The target was a bacterial RapZ C-terminal domain-containing protein, possibly just one domain of it: MDSQSAASKENVRILLFSFGFKHGVPVDANLLFDVRFLPNPYWQEDLRPKSGLQEEVSSYVVGSDQGRDFLELLEPLLLLVAAGMVRNKRDLRIGIGCTGGRHRSVAVVEALTHKLSVGSDFQVRASHRDIDKDAS

The starting binder was a nanobody of 116 residues: QVQLVESGGGLVRTGGSLRLSCAASGSLSDDYVTKWYRQAPGLQREWIATIFRPNAFSYASSVEGRFTGSRENEETVYLYLNNLEPEDTAVYYCEVNDYTTKKDYWGQGTQVTVSS

A model of the two together, with the target as the first chain:
């Protein structure tokens, strides 16, 4: 019977979002992570016009040694916090920030969304607050 | 060989709703995502949502709160378009990125027209 899966979906949601620090720090997140320590694709000529939605940017950021290690540590931490939110029936809001909110934070949010979807029964939603603000 | 077919487009009044579907035929791997784009006349194609397996979603800020993705099964995903406005008028496309085969597939698109 699949009701156990459906019941898990009725619990807490994990709400991820990307943002750029230059566009303001959000005030409504339970957790915030500054990922500016990850490789910066802005300085790579071929990657600059792209965003963290594209595999080339994602591979550069979250496919790096630091990116892989960060995600491997972050996933179980987020699941621990989310399980605590189930007891309080509250959504878990997580902000991931880089300078502009277009490359690194977007790549991390997309990769985390994928990992959390595969690795848990939590309903996971994501958004990209600033992805289009510096587009030209 | 994978083929994608969008459906569910049509004419709707401002404030109305539509449900778009993207149905895949053929063999997808176990590691793929489905993305929704739209393209209005004279504008560039715009990403609007990603639907991850088994059931996670990301959204562009322009549609967040109004559009909602869902997965029916391994072959079919939906995009619910709510509170539609004339600027949502566009051809809506789905894309599948299969990370195992490294192939990308596109549908032919479905027209959404929002009248004032």
């Amino acid at each position: 019977m699949d009701s156990q899966s459906a019941a898990s979906k009725e619990n807490v949601r994990i709400l991820l979002f990307s943002f750029g620090f230059k566009h303001g720090v959000p005030v409504d997140a339970n957790l915030l992570f500054d990922v500016r320590f990850l490789p910066n694709p802005y300085w790579q000529e071929d990657l600059r016009p792209k965003s963290g939605l594209q595999e080339e940017v994602s591979s550069y950021v979250v496919g790096s040694d630091q990116g892989r290690d960060f995600l491997e540590l972050l996933e179980p931490l987020l699941l621990l916090v989310a399980a605590g939110m189930v007891r309080n029936k509250r959504d878990l809001r997580i902000g991931i920030g880089c300078t502009g909110g277009r490359h690194r934070s977007v790549a991390v949010v997309e990769a985390l969304t994928h990992k959390l979807s595969v690795g848990s029964d939590f309903q996971v939603r994501a958004s990209h607050r600033d992805i289009d603000k510096d587009a030209s | 060989q994978v083929q994608l077919v969008e459906s569910g487009g049509g004419l709707v009044r401002t404030g109305g709703s539509l449900r778009l579907s993207c149905a895949a035929s053929g063999s997808l791997s176990d590691d793929y995502v489905t993305k929704w784009y739209r393209q209005a006349p004279g504008l560039q194609r715009e990403w609007i949502a990603t639907i991850f397996r088994p059931n996670a979603f990301s959204y562009a800020s322009s549609v967040e709160g109004r559009f909602t993705g869902s997965r029916e099964n391994e072959e079919t995903v939906y995009l619910y378009l709510n509170n539609l406005e004339p600027e949502d008028t566009a051809v809506y496309y789905c894309e599948v990125n299969d990370y195992t085969t490294k192939k990308d597939y596109w549908g032919q698109g479905t027209q959404v027209t929002v009248s004032s």

The site lay where a target helix, bearing E110, T113, H114 and S117, ran beside a strand spanning V124 to H128. The nanobody met it mainly through CDR2, which leaned on the helix and paired with the strand, backbone to backbone. CDR1 reached target H114 and the loop holding target L53, and framework W47 rested against target L53 and H128. Residues are numbered sequentially along each chain, without an antibody numbering scheme.

All structures here were predicted, and every outcome reflects a computed assessment of the interface rather than a measurement. Each variant was built on the best design so far, called the template, and compared with it. All edits were to the binder.

## Variant 1: Y99K

Y99K replaced an aromatic CDR3 residue that had no consistent contact with the target. The modelled interface deteriorated sharply, and the template was kept. The variant could not be placed reliably on the target. Contacts do not explain this, though the tyrosine may have helped shape its own loop.

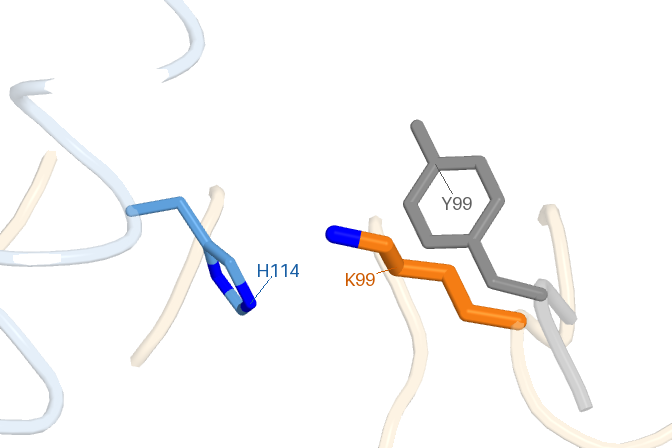
Y99K near target H114, overlaid on the template's pose, with the old side chain gray, the new one orange and target residues blue. In every panel, a dashed line is a polar contact in that particular model; the discussion ignores those that don't recur across predictions.

## Variant 2: F52H and F57E

Both edits fell in CDR2. F52 had rested against target E110, T113 and H114, while the backbone of F57 had hydrogen-bonded to that of target V124 and A126.

The pair caused a large deterioration in the modelled interface and was dropped. No dependable binding arrangement emerged. Glutamate may have suited the strand pairing poorly, but the two edits could not be judged separately.

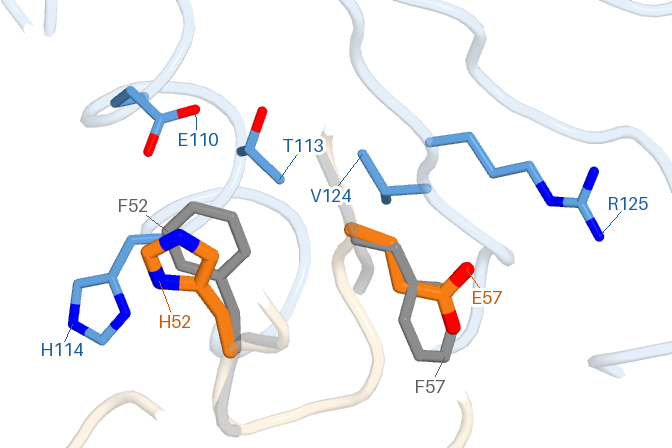
F52H and F57E, overlaid on the template's pose, with target E110, T113, H114, V124 and R125.

## Variant 3: F52H and R53K

Here F52H, at the ring lying against the helix, was combined with R53K. The backbone of R53 had formed a hydrogen bond to target S117.

The modelled interface improved, and this variant became the template. H52 preserved the packing and added hydrogen bonds to target E110 and H114, while K53 lay against S117. Binder P54 lost its packing against S117, and binder N55 exchanged its backbone bond to that serine for packing there and bonds to the backbone of target S120 and F122.

Histidine offers a flat ring with polar nitrogens, which plausibly suited this polar helix face, although neither edit was tested alone. The result also cast suspicion on F57E in variant 2.

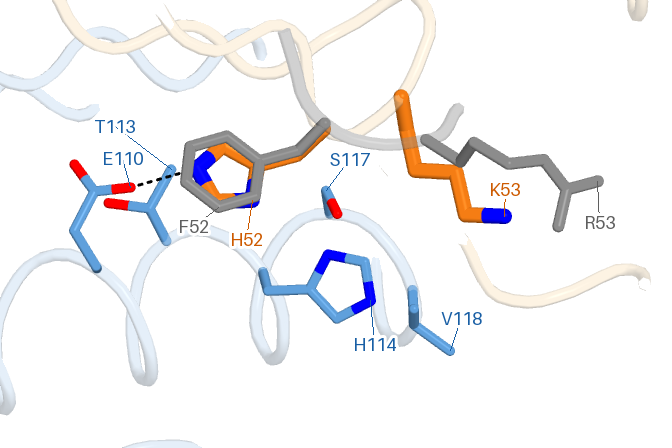
F52H and R53K with target E110, T113, H114, S117 and V118.

## Variant 4: Y32S

Y32S shortened a CDR1 side chain that had only grazed target H114. The modelled interface deteriorated, so tyrosine stayed. The prediction gave no trustworthy placement for the variant. So faint a contact hardly accounts for that, and the ring may instead have supported the binder's loops.

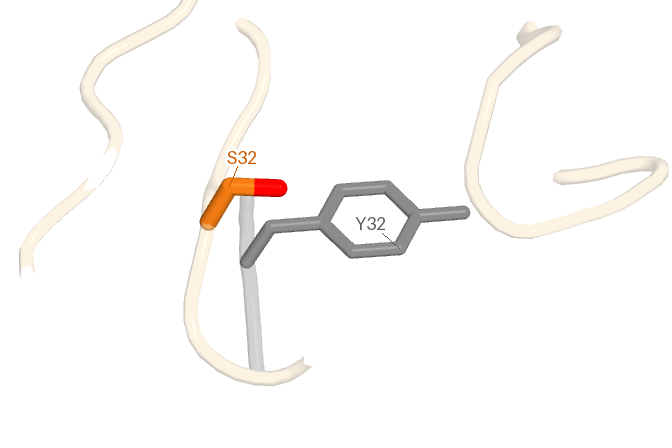
Y32S, with no target residue close enough to be drawn.

## Variant 5: H52L and N55Y

H52L removed the ring that had hydrogen-bonded to target E110 and H114. N55Y enlarged a CDR2 residue that had touched target S117 and Q123 and bonded to the backbone of S120, F122 and V124.

Together they made the modelled interface deteriorate greatly, and neither was retained. The binder's position became uncertain. Leucine cannot form side-chain hydrogen bonds, and tyrosine may have been too large for the asparagine's place, so either could have been responsible.

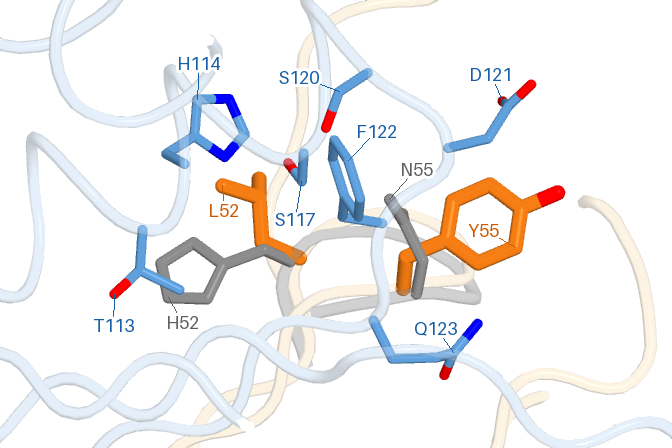
H52L and N55Y, overlaid on the template's pose, with target T113, H114, S117 and S120 to Q123.

## Variant 6: S58N

In CDR2, S58 had hydrogen-bonded to target E110 and sat against A126. With S58N, the modelled interface deteriorated severely, leaving the template unchanged. No reliable complex was predicted. Asparagine can also donate a hydrogen bond, so its extra bulk or different geometry was the likelier problem between helix and strand.

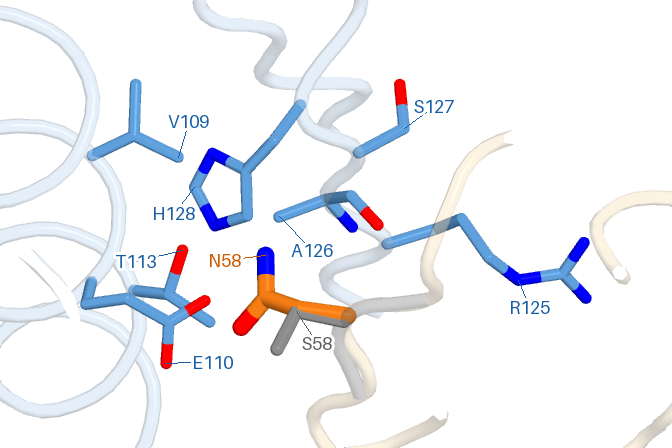
S58N, overlaid on the template's pose, among target residues including E110, T113, A126 and H128.

## Variant 7: D31L and S58G

D31L replaced a CDR1 aspartate that had hydrogen-bonded to target H114, and S58G removed the side chain contacting target E110 and A126.

A steep deterioration of the modelled interface followed, and both edits were discarded. The variant had no well-defined position on the target. Each edit took away a polar link to the helix, and glycine may also have loosened the binder's strand, but their effects could not be separated.

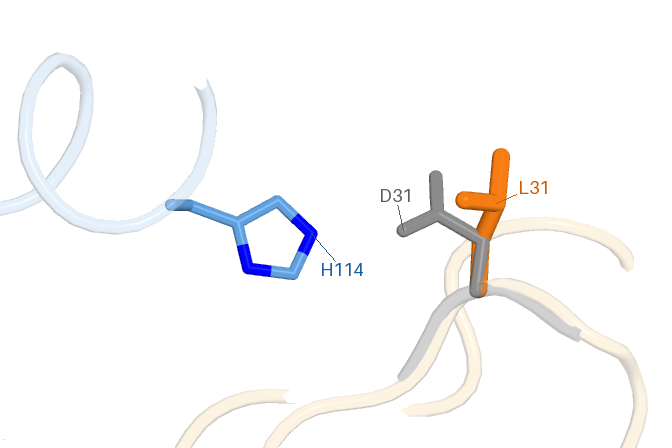
D31L, overlaid on the template's pose, with target H114.

## Variant 8: P54K

P54K put a long, positive side chain in the CDR2 turn, where proline had only brushed target Q123. The modelled interface improved greatly, and this became the new template.

K54 formed a salt bridge with target D121. Binder K35 gained another with target E55, and binder K53 gained packing against H114 and a backbone hydrogen bond to S117. Meanwhile binder N55 lost its contacts with target S117, S120 and F122. Pairing with the acidic loop residue probably drove the gain, although removing proline may also have let the turn settle differently.

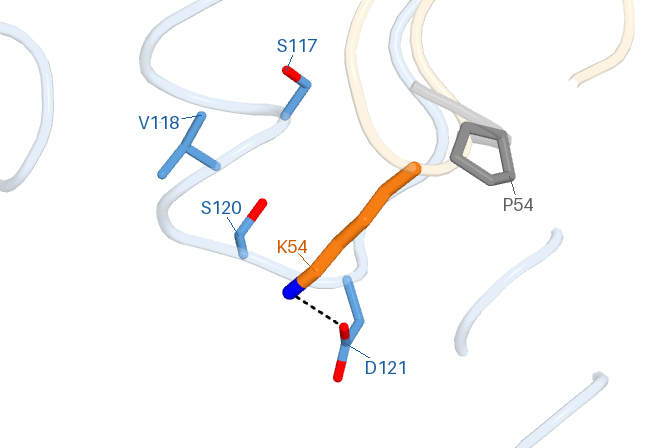
P54K with target S117, V118, S120 and D121.

## Variant 9: Y99K

Y99K was applied to the current template, in which Y99 hydrogen-bonded to target E55 and lay against both E55 and H114. The modelled interface deteriorated heavily, and the edit was rejected.

K99 made no lasting target contact, and the binder shifted. Binder V33 and H52 lost, respectively, their packing and hydrogen bond to H114, and the K35 salt bridge disappeared. A nearby glutamate was thus not enough to make lysine useful. Since the edit also failed when Y99 had no regular contact, the ring probably had a structural role.

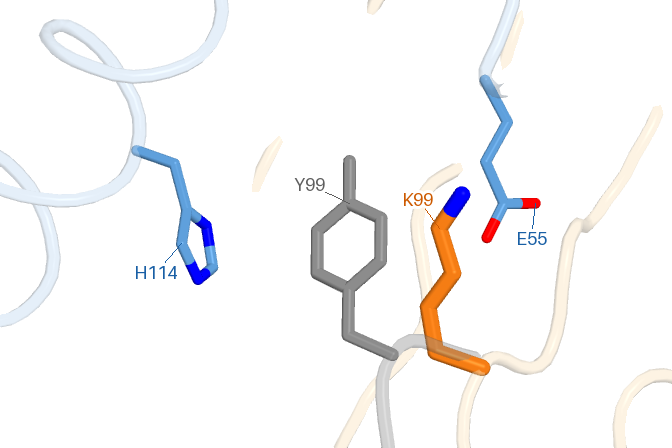
Y99K with target E55 and H114.

## Variant 10: V33I

V33I added one carbon to a CDR1 residue that had nestled against target H114. This made the modelled interface deteriorate, and valine was kept. I33 still touched H114, but target E55 lost its salt bridge to binder K35, its packing with N97 and its hydrogen bond to Y99. The added bulk may have nudged these neighbours out of position.

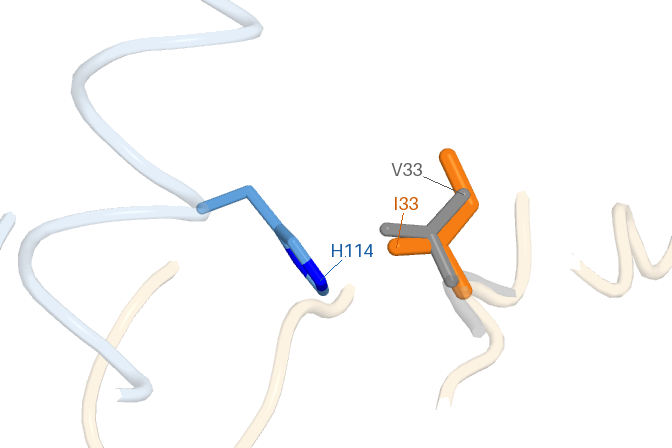
V33I with target H114.

## Variant 11: F57A

F57A removed a ring that had lain against target R125, at a position whose backbone paired with target V124 and A126. The modelled interface improved, and the edit was carried into the template.

A57 kept the backbone pairing. The ring's contact went, as did those of binder N55 with target Q123 and V124, and of binder N97 with target E55. These losses do not explain the gain, but they suggest that position 57 contributed mainly through its backbone.

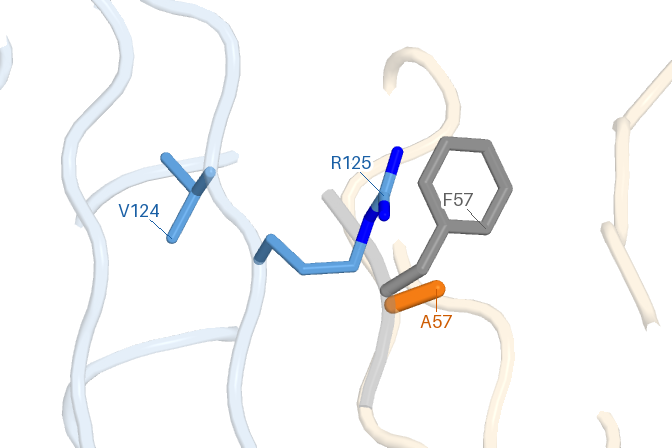
F57A with target V124 and R125.

## Variant 12: K53N and K54Y

These edits replaced both lysines in the CDR2 turn. K53 had touched target S117 and bonded to it through its backbone, while K54 had held the salt bridge with D121 and a hydrogen bond to the S120 backbone.

The modelled interface deteriorated drastically, so the lysines remained. No credible placement was found. Tyrosine cannot make the salt bridge, which offers a likely reason, though K53N may have contributed.

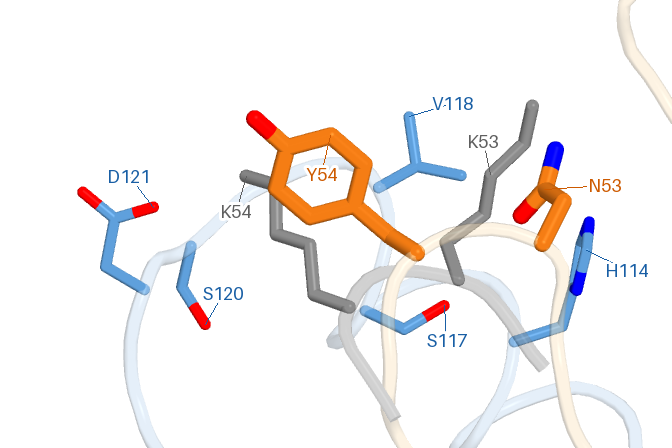
K53N and K54Y, overlaid on the template's pose, with target H114, S117, V118, S120 and D121.

## Variant 13: K53L

K53L changed only the lysine that lay against target S117 and bonded to it through the backbone. The deterioration in the modelled interface was large, and the template stood. The binder could not be positioned with confidence. Leucine has the same backbone groups, so contacts alone do not explain this. The position may have favored a long, positive side chain such as lysine or the original arginine.

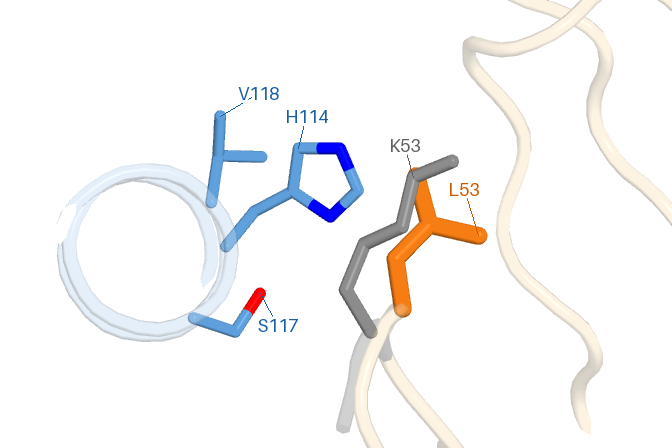
K53L, overlaid on the template's pose, with target H114, S117 and V118.

## Variant 14: S58R

S58R placed a positive side chain where serine had bonded to target E110 and touched A126. The modelled interface deteriorated markedly, and serine was retained. The prediction settled on no reliable arrangement. Arginine might have paired with E110, but, like asparagine, it was probably too large for the space.

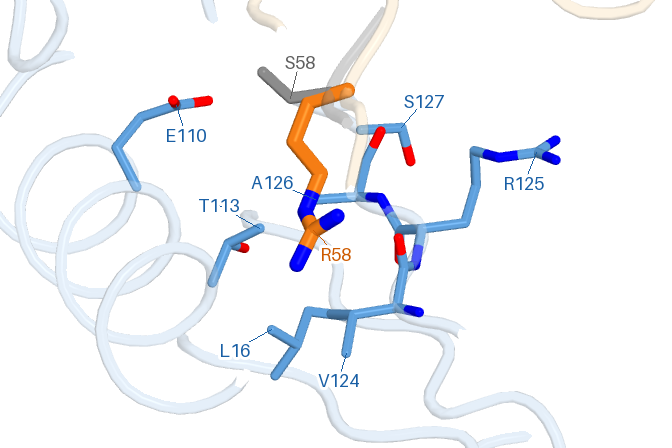
S58R, overlaid on the template's pose, among target residues including L16, E110, T113 and A126.

## Variant 15: T50N

T50N altered a CDR2 residue that had made only glancing contact with target E110. The modelled interface was essentially unchanged, and the edit was not adopted.

N50 hydrogen-bonded to E110, but binder H52 lost its own bond to that glutamate. Binder V33 also lost its packing against H114, and K35 its bond to the backbone of target L53. The new bond appeared to be offset by these losses.

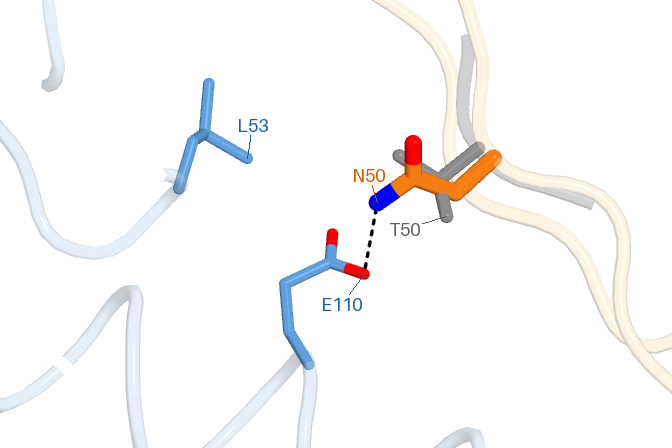
T50N with target L53 and E110.

## Variant 16: K54R and A56D

K54R changed the CDR2 lysine linked to target D121 and the S120 backbone. A56D put a negative charge where alanine had rested against target V124.

The modelled interface deteriorated substantially, and both edits were set aside. The binder moved, and R54 bonded to the backbone of target S117 and S120 without bridging to D121. D56 touched S117 and V124, hydrogen-bonding to the former and to the latter's backbone, while binder K53 lost its packing against S117. The new bonds probably could not repay the lost salt bridge and the cost of enclosing a carboxylate, though neither edit was isolated.

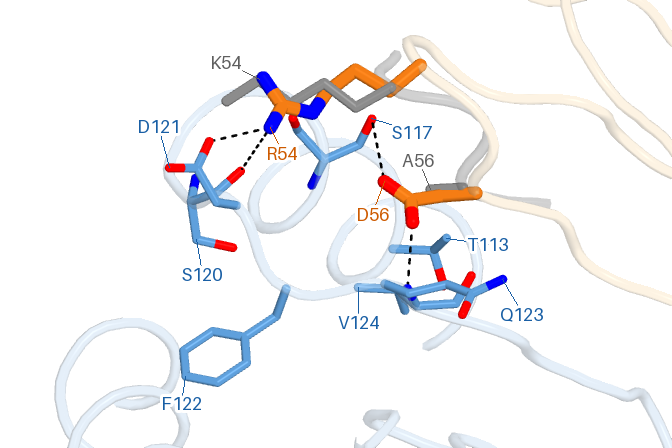
K54R and A56D with target T113, S117 and S120 to V124.

## The resulting design

The best design overall was variant 11, carrying F52H, R53K, P54K and F57A. Its modelled interface was confidently predicted and greatly improved over the start.

Its sequence was: QVQLVESGGGLVRTGGSLRLSCAASGSLSDDYVTKWYRQAPGLQREWIATIHKKNAASYASSVEGRFTGSRENEETVYLYLNNLEPEDTAVYYCEVNDYTTKKDYWGQGTQVTVSS

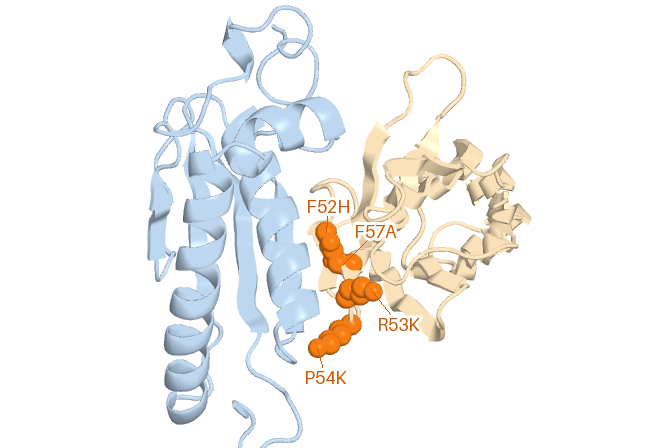
The whole final complex, with the target pale blue, the binder pale orange and side chains that differ from the start as orange spheres.

## What the target wanted

The predictions favored an interface carried by CDR2. Binder positions 57 and 59 paired with the target strand at V124 and A126, and alanine served better than phenylalanine at 57. Small residues sat beside them, with A56 against V124 and S58 bonding to E110. The best models had a polar ring at 52 for target E110 and H114, a long, positive residue at 53 beside S117, and lysine at 54 to reach D121.

Around this core, binder D31, V33 and Y99 met target H114, while K35 and W47 engaged target L53. The predictions favored keeping tyrosine at 32 and 99, even when it made little direct contact. They disfavored extra bulk at 33 or 58, leucine at 53, and the combinations that replaced K54 or put an acid at 56 or 57. New hydrogen bonds brought no predicted benefit when they came at the expense of established contacts.